# Reading a minibinder interface, mutation by mutation

The starting design is an 83-residue helical minibinder that rests three helices against a bacterial target, a putative restriction endonuclease domain-containing protein.

Target: MLLEKRLFNVKEYHQMAEAGILTDRDRVELITGEIIPMSPIGFRHVATVKRLNDVLGNRLKDQVILGIQDPIALDEQSEPQPDVVLLHPRSDYYATRHPQPHEIYLLIEVAESSINYDRSVKIPLYARAGIREVWLIDLNENCLEVYRNPLRDRFSYIQILQSNLNLSSLAFPEINFSVATLLGSETQPQ

Starting design: MEGYPPETRAKMEEYLQRFMDLLAKGPLDYKAFAEILKEMEAELSPEEAKVVLAEAALRSDSEASKFLAYGGYQLVAIREADQ

Co-folded model of the target and the binder:
């Protein structure tokens, strides 16, 4: 017996959470109307998110609000929890609603086991929503993928950066980062 | 629900009836649903719970009731995979 799939909107998703059907023990996000389990977080993923928070925070703290694994209001059927977002400043720190696409300078996903899902599902989703720049950190290949210029369901600018290169975000072109520093490649024990 | 031992089937049918009674009401009581789901997950296996919720979804007449029953099914499946 096959059960037909039901797509949820964000309002329904929140009703389930408020009622206790979804609990804070459930590590899930809403993607195109589907409740998706988030992958278990390994130590490399945790370390990378902490490093991004530290490196980006130290360079940009006066210009952005950093969101760390917090929900964003992508559309009526999607409320993902990206690993890091650089947000437009708001005096209430988004206390009354989640950030929307036009309020996001940069969205960063860190991927290990989820890399294929992130490339095939999340990147197109972010492009459709009009997210201007996405970085996808591939822990398997130790590289950083840069996506810019959203066009329908894809980005028209894609660059894969190895650790020997540098980059700046589109929103803050004068602030340069070493890819090696972001990936933690230069932090190996002596 | 056929193919389960009589004691297990009786429990599954009891939970199914409780869900159907709840889902037939309007407006839907999401908190009551959460309570029944929690009780069922403590007493039935994930496989048994999924069967009950799938049947509740199939028997539901409204989109809201189908949504809620299917949501429960998905959460049981997700929680099973996390174990």
């Amino acid at each position: 017996m096959l059960l037909e799939k039901r797509l949820f909107n964000v309002k329904e998703y929140h009703q389930m959470a408020e009622a206790g059907i979804l609990t804070d023990r459930d590590r899930v996000e809403l993607i195109t109307g589907e409740i998706i389990p988030m992958s278990p977080i390994g130590f490399r993923h945790v370390a990378t998110v902490k490093r991004l928070n530290d490196v980006l925070g130290n360079r940009l703290k006066d210009q952005v609000i950093l969101g760390i694994q917090d929900p964003i209001a992508l559309d009526e059927q999607s409320e993902p929890q990206p690993d890091v977002v650089l947000l437009h400043p708001r005096s209430d720190y988004y206390a009354t609603r989640h950030p929307q696409p036009h309020e996001i300078y940069l969205l960063i996903e860190v991927a290990e086991s989820s890399i294929n899902y992130d490339r095939s599902v999340k990147i197109p989703l972010y492009a459709r929503a009009g997210i201007r720049e996405v970085w996808l950190i591939d822990l398997n290949e130790n590289c950083l993928e840069v996506y810019r210029n959203p066009l329908r369901d894809r980005f028209s600018y894609i660059q894969i950066l190895q650790s020997n290169l540098n980059l700046s975000s589109l929103a803050f072109p004068e602030i340069n980062f070493s890819v090696a520093t972001l990936l933690g490649s230069e932090t190996q024990p002596q | 629900m056929e193919g389960y031992p009589p004691e297990t089937r009786a429990k599954m049918e009891e939970y199914l009836q409780r869900f159907m009674d709840l889902l037939a009401k309007g407006p839907l009581d999401y908190k009551a649903f959460a309570e029944i789901l929690k009780e069922m997950e403590a007493e039935l296996s994930p496989e048994e719970a999924k069967v009950v919720l799938a049947e509740a979804a199939l028997r539901s007449d409204s989109e809201a009731s189908k949504f809620l029953a299917y949501g429960g099914y998905q959460l049981v499946a997700i929680r099973e995979a996390d174990q």

Binder helix 2 lies over target Ala19 to Ile21, helix 3 meets the target's N-terminus, and helix 4 stretches from target Arg6 across a hydrophobic patch to Asp26 and Pro37. All structures here are computer models, and all binding effects are predicted from them rather than measured. Each trial is compared with the reference, the best design so far.

## Trial 1: F33D and R79A

Problem: Binder Phe33 rests on target Ile21, while binder Arg79 hydrogen-bonds to that residue's backbone and pairs with target Asp26. Predict the consequence of F33D and R79A for engagement.

Solution: Probably far weaker engagement, so the start remains the reference. The variant cannot be placed reliably. Putting charge against a hydrophobic residue and deleting a salt bridge could each contribute.

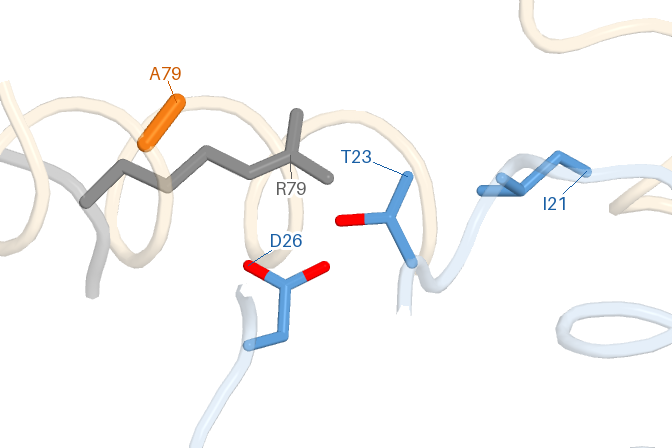
R79A overlaid on the starting pose, with the old side chain gray, the new one orange, and target Ile21, Thr23 and Asp26 blue. Dashes in these pictures mark polar contacts in a single prediction; the description keeps to bonds found in a majority of the models.

## Trial 2: A57V and D82R

Problem: In helix 3, binder Ala57 grazes target Leu3; in helix 4, binder Asp82 has no lasting contact. If your budget covers only improvements, do A57V and D82R qualify?

Solution: They qualify; predicted binding rises greatly, making this the reference. Val57 and nearby Ala54 settle against target Leu3. Arg82 hydrogen-bonds to the target backbone at Asp26, Arg27 and Met38, despite Arg27's positive charge. Either the packing or the change at 82 could explain the gain.

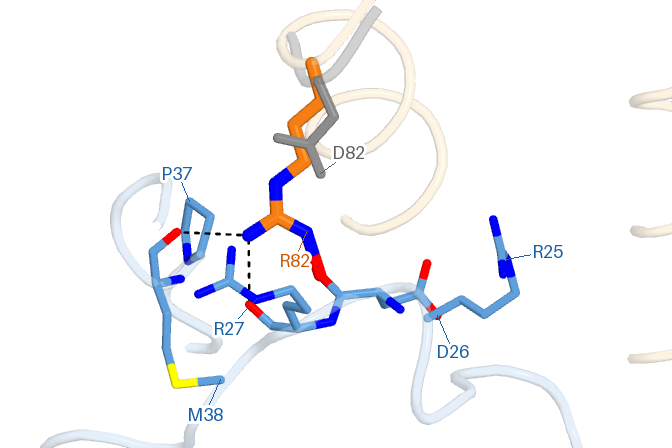
D82R beside target Asp26, Arg27, Pro37 and Met38.

## Trial 3: R82Q

Problem: Binder Arg82 bonds to the backbone of three target residues and leans on target Arg27 and Pro37. Is binding preserved with R82Q?

Solution: Yes, it is predicted to be essentially preserved, and the reference keeps Arg82. Glutamine retains just the Arg27 backbone bond and the Pro37 contact, suggesting that positive charge is dispensable here.

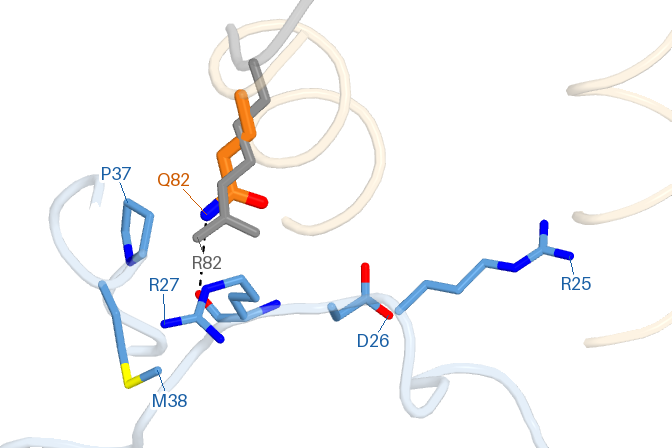
R82Q near target Asp26, Arg27 and Pro37.

## Trial 4: A34L and I78L

Problem: Binder Ala34, in helix 2, sits against target Gly20 and Ile21; binder Ile78, in helix 4, meets target Val28 and Pro37. Are A34L and I78L deleterious?

Solution: Yes, severely so in the prediction, and both are dropped. No dependable bound arrangement emerges. Extra bulk at 34 or altered branching at 78 may spoil the fit.

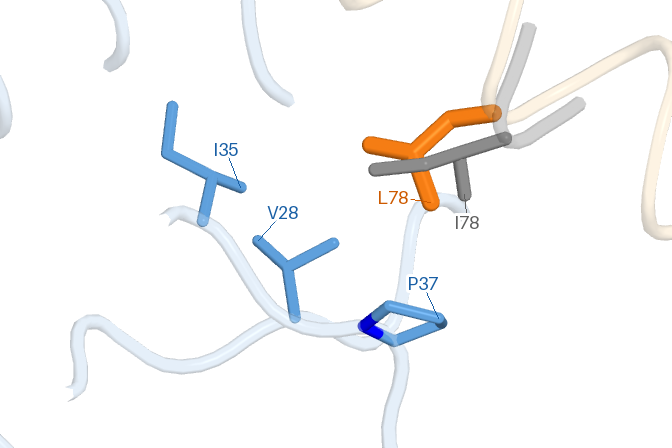
I78L among target Val28, Ile35 and Pro37.

## Trial 5: A34W and L37I

Problem: Binder Ala34 touches target Gly20 and Ile21, and binder Leu37, one turn along, brushes Ile21. Would A34W and L37I hurt binding?

Solution: Yes, they are predicted to hurt badly, and neither is kept. Trp34 reaches target Ile21, but binder Tyr30, Phe33 and Ile37 no longer do. The large ring plausibly props helix 2 away, although L37I may share the blame.

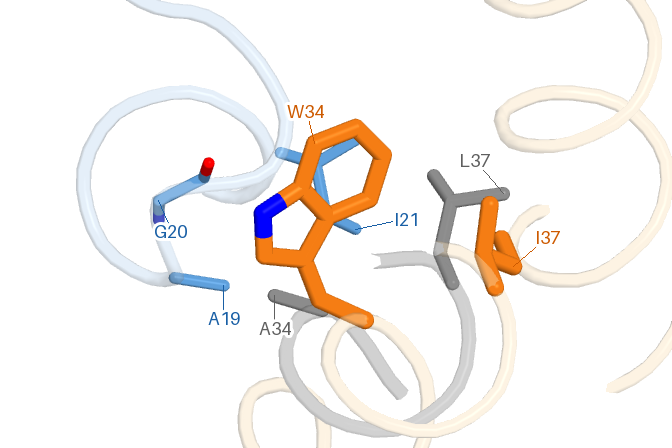
A34W and L37I by target Ala19, Gly20 and Ile21.

## Trial 6: K66W and F67Y

Problem: On helix 4, binder Lys66 lies against the similarly charged target Arg6, and binder Phe67 touches target Arg6 and Phe8. What happens if you introduce K66W and F67Y?

Solution: Predicted binding stays put, as does the reference. Trp66 adds target Glu4, while Tyr67 reaches target Met16 and bonds to the Glu12 backbone. Binder Tyr30 loses Met16, perhaps offsetting these additions.

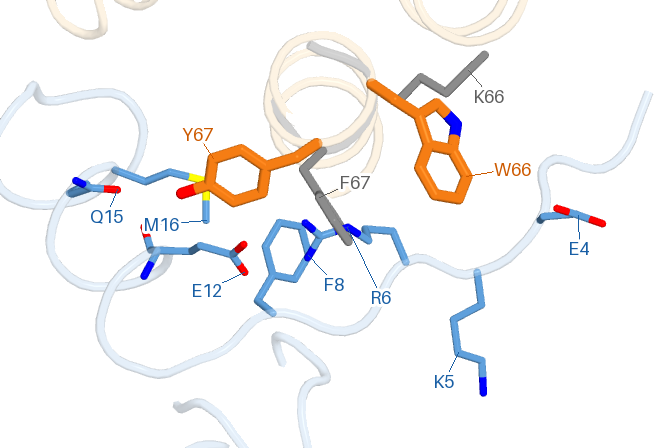
K66W and F67Y near target Glu4, Arg6, Phe8, Glu12 and Met16.

## Trial 7: L75M

Problem: Binder Leu75, in helix 4, nestles against target Ile21 and Leu22. Predict how L75M affects engagement.

Solution: Probably stronger engagement, and Met75 joins the reference. It keeps both contacts and extends to target Asp26, though binder Tyr30 slips off target Ala19 and Ile21. A longer, flexible, unbranched chain seems to suit this patch.

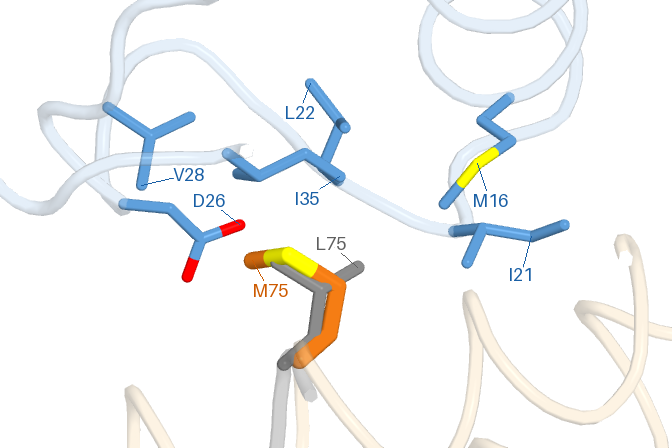
L75M with target Ile21, Leu22 and Asp26.

## Trial 8: K31W and A34W

Problem: On helix 2, binder Lys31 skims target Ala19, and binder Ala34 now rests on target Ala19 and Ile21. Do K31W and A34W earn a place in a budget reserved for improvements?

Solution: They don't; predicted binding falls steeply. Trp31 meets target Ala19 and Trp34 meets target Gly20 and Ile21, but binder Lys66 loses target Arg6. Bulk on helix 2 may shift the whole binder.

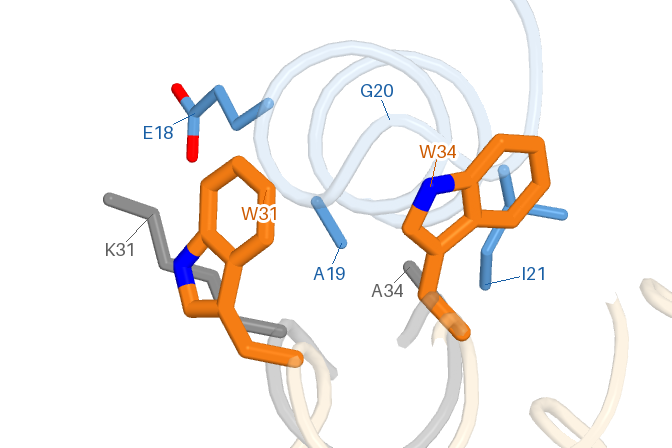
K31W and A34W along target Glu18 to Ile21.

## Trial 9: A34L

Problem: Binder Ala34 presents a single methyl group to target Ala19 and Ile21. Is binding preserved with A34L alone?

Solution: No, predicted binding is reduced, so alanine stays. Leucine contacts target Gly20 and Ile21, and binder Tyr30 gains contacts, but binder Arg79 loses its bond to the Ile21 backbone. Space at 34 appears limited. The larger loss in trial 4 hints that I78L also costs something, though the reference differs.

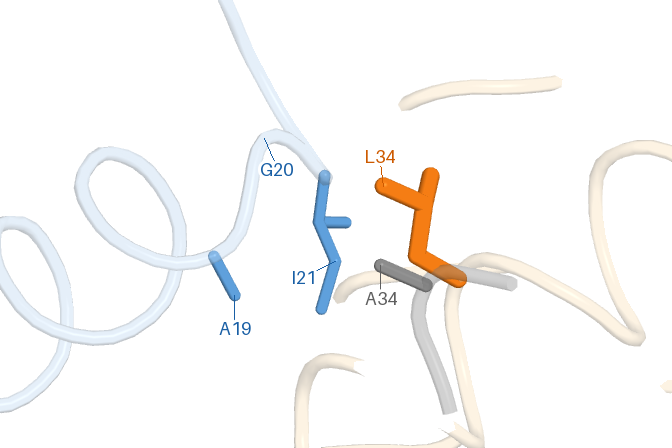
A34L facing target Ala19, Gly20 and Ile21.

## Trial 10: E63Q

Problem: Binder Glu63, early in helix 4, forms a salt bridge with target Arg6. Is E63Q deleterious?

Solution: No, it is computed to be neutral, and the reference is unchanged. Glutamine hydrogen-bonds to Arg6, which apparently serves about as well as the charge pair.

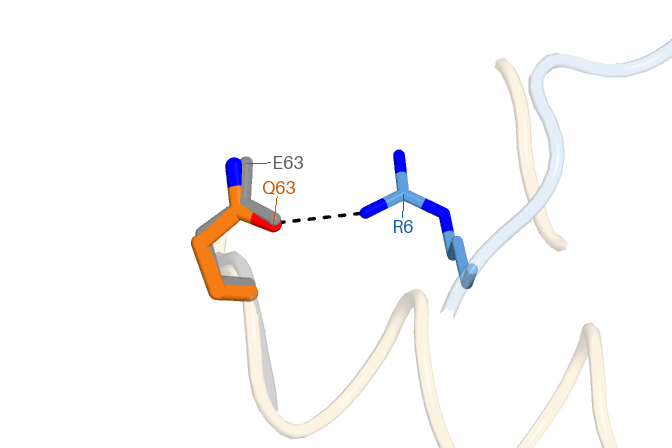
E63Q next to target Arg6.

## Trial 11: G26E and V51A

Problem: Neither binder Gly26, in a loop, nor binder Val51, in helix 3, consistently touches the target. Would G26E and V51A hurt binding?

Solution: No real effect is expected, and neither is adopted. Both new residues also stay clear of the target, which likely explains the result.

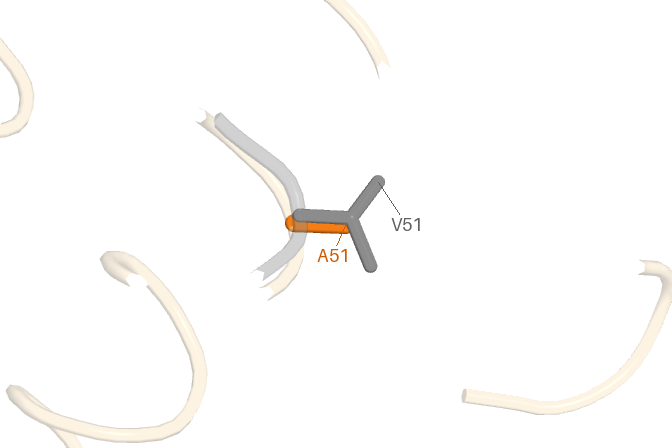
V51A, with no target residue close enough to show.

## Trial 12: F67M and L68Y

Problem: Binder Phe67 covers target Arg6, Phe8 and Glu12, while its neighbor Leu68 only just reaches target Ile21. What happens with F67M and L68Y?

Solution: Modelled binding holds level, so the reference stands. Met67 keeps the same partners and Tyr68 presses on target Ile21, but binder Tyr30 loses its packing against target Gln15 and Met16. Gains and losses may cancel.

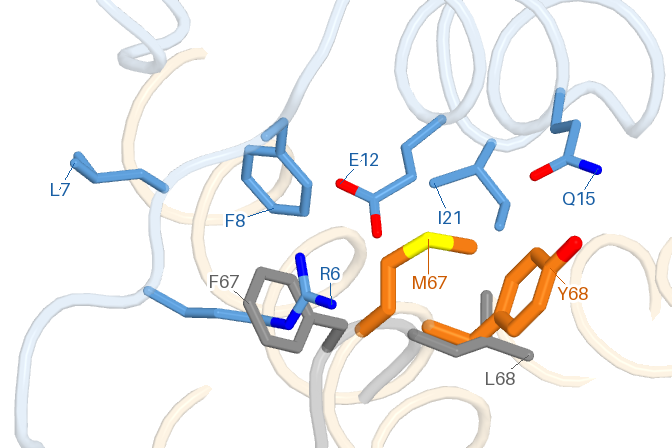
F67M and L68Y with target Arg6, Phe8, Glu12 and Ile21.

## Trial 13: E55V and M75I

Problem: Binder Glu55, in helix 3, grazes target Met1; binder Met75 spans target Ile21, Leu22 and Asp26. Predict the consequence of E55V and M75I.

Solution: Probably much weaker engagement, and both are discarded. Val55 contacts target Met1, but Ile75 retains only target Leu22. The shorter, β-branched isoleucine is the likelier culprit, though it is not tested alone.

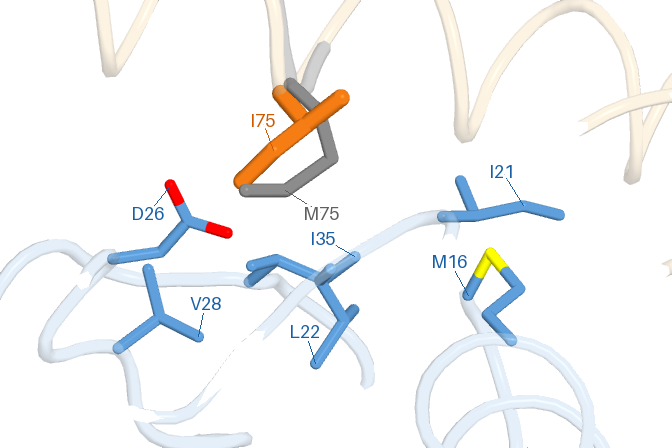
M75I near target Ile21, Leu22 and Asp26.

## Trial 14: A54V

Problem: Binder Ala54, in helix 3, touches target Met1 and Leu3. Does A54V qualify as an improvement worth paying for?

Solution: It doesn't; predicted binding is flat, and alanine remains. Valine meets the same residues, so its extra carbons seem to fit without adding much.

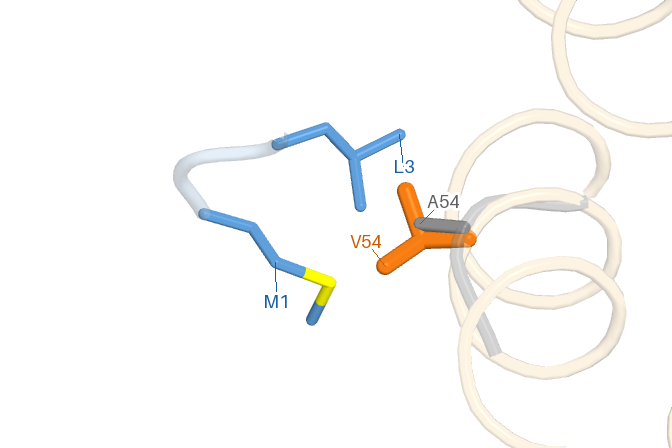
A54V beside target Met1 and Leu3.

## Trial 15: L58M and R82E

Problem: Binder Leu58, in helix 3, lies on target Leu3; binder Arg82 bonds to the target backbone at Asp26, Arg27 and Met38. Is binding preserved with L58M and R82E?

Solution: No, it is predicted to decline, and the reference holds. Met58 trades target Leu3 for Met1. Glu82 loses the backbone bonds and brings negative charge near target Asp26. Since glutamine is tolerated at 82, repulsion is a plausible cause, but L58M may contribute.

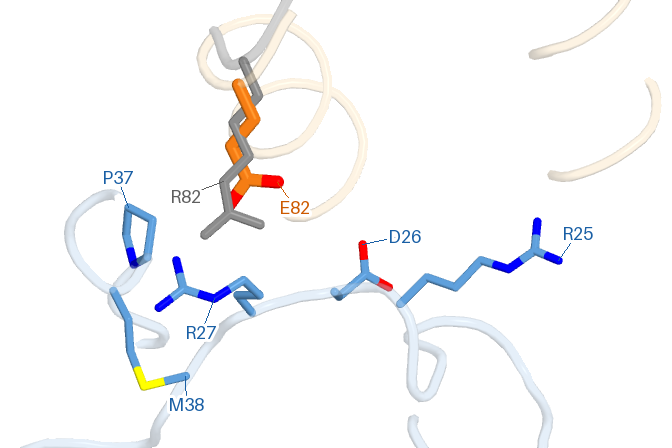
R82E by target Asp26, Arg27 and Met38.

## Trial 16: V57T and F67N

Problem: Binder Val57 contacts target Leu3, and binder Phe67 rests on target Arg6, Phe8 and Glu12. Are V57T and F67N deleterious?

Solution: No; the pair is predicted to be advantageous and enters the reference. Thr57 still meets target Leu3. Asn67 hydrogen-bonds to target Arg6, Glu12 and the Leu7 backbone while staying against Phe8. Its amide, both donor and acceptor, probably suits these polar groups, though neither mutation is isolated.

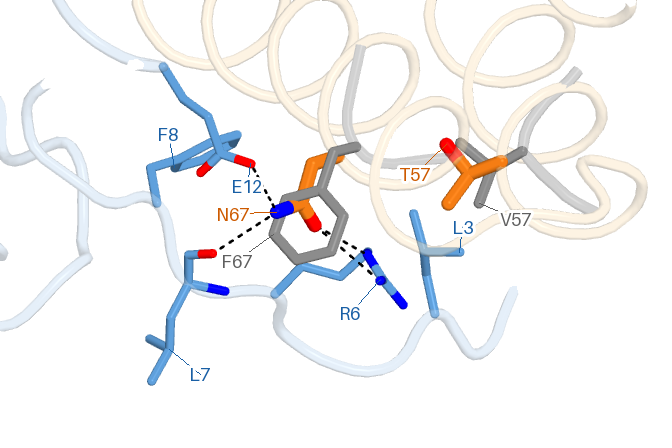
V57T and F67N with target Leu3, Arg6, Leu7, Phe8 and Glu12.

## The best design: A57T, F67N, L75M and D82R

Final sequence: MEGYPPETRAKMEEYLQRFMDLLAKGPLDYKAFAEILKEMEAELSPEEAKVVLAEATLRSDSEASKNLAYGGYQMVAIREARQ

This design is predicted to bind far better than the start, and its interface is modelled with confidence.

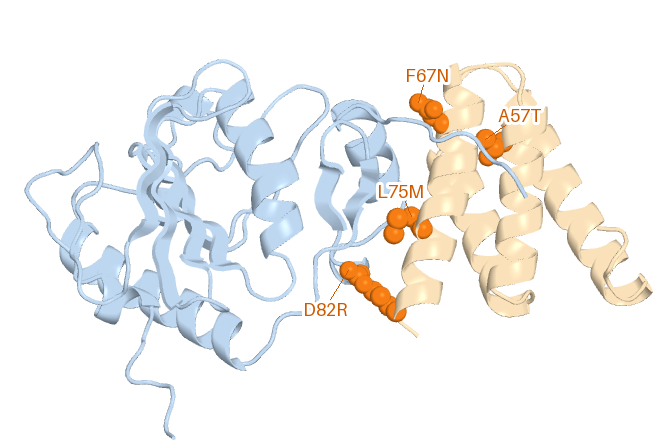
The final complex, with the target pale blue, the binder pale orange, and side chains that differ from the start as orange spheres.

## What this target wants

The predictions favor an interface carried mainly by binder helix 4. At one end, Glu63 or glutamine engages target Arg6, Asn67 supplies hydrogen bonds, and Tyr70 covers target Leu3 and Phe8. Further along, flexible Met75 fits target Ile21 and Leu22, Ile78 meets target Val28 and Pro37, and Arg79 pairs with target Asp26. Binder position 82 suits arginine or glutamine, both able to donate hydrogen bonds to the target backbone.

In support, binder Ala54, Thr57 and Leu58 gather around target Leu3, while helix 2 fares best with aromatic Tyr30 and Phe33 beside a small Ala34.

The predictions most consistently disfavor bulk at binder position 34. On evidence from paired mutations only, they also argue against acids at 33 and 82, isoleucine at 75, leucine at 78 and removing Arg79.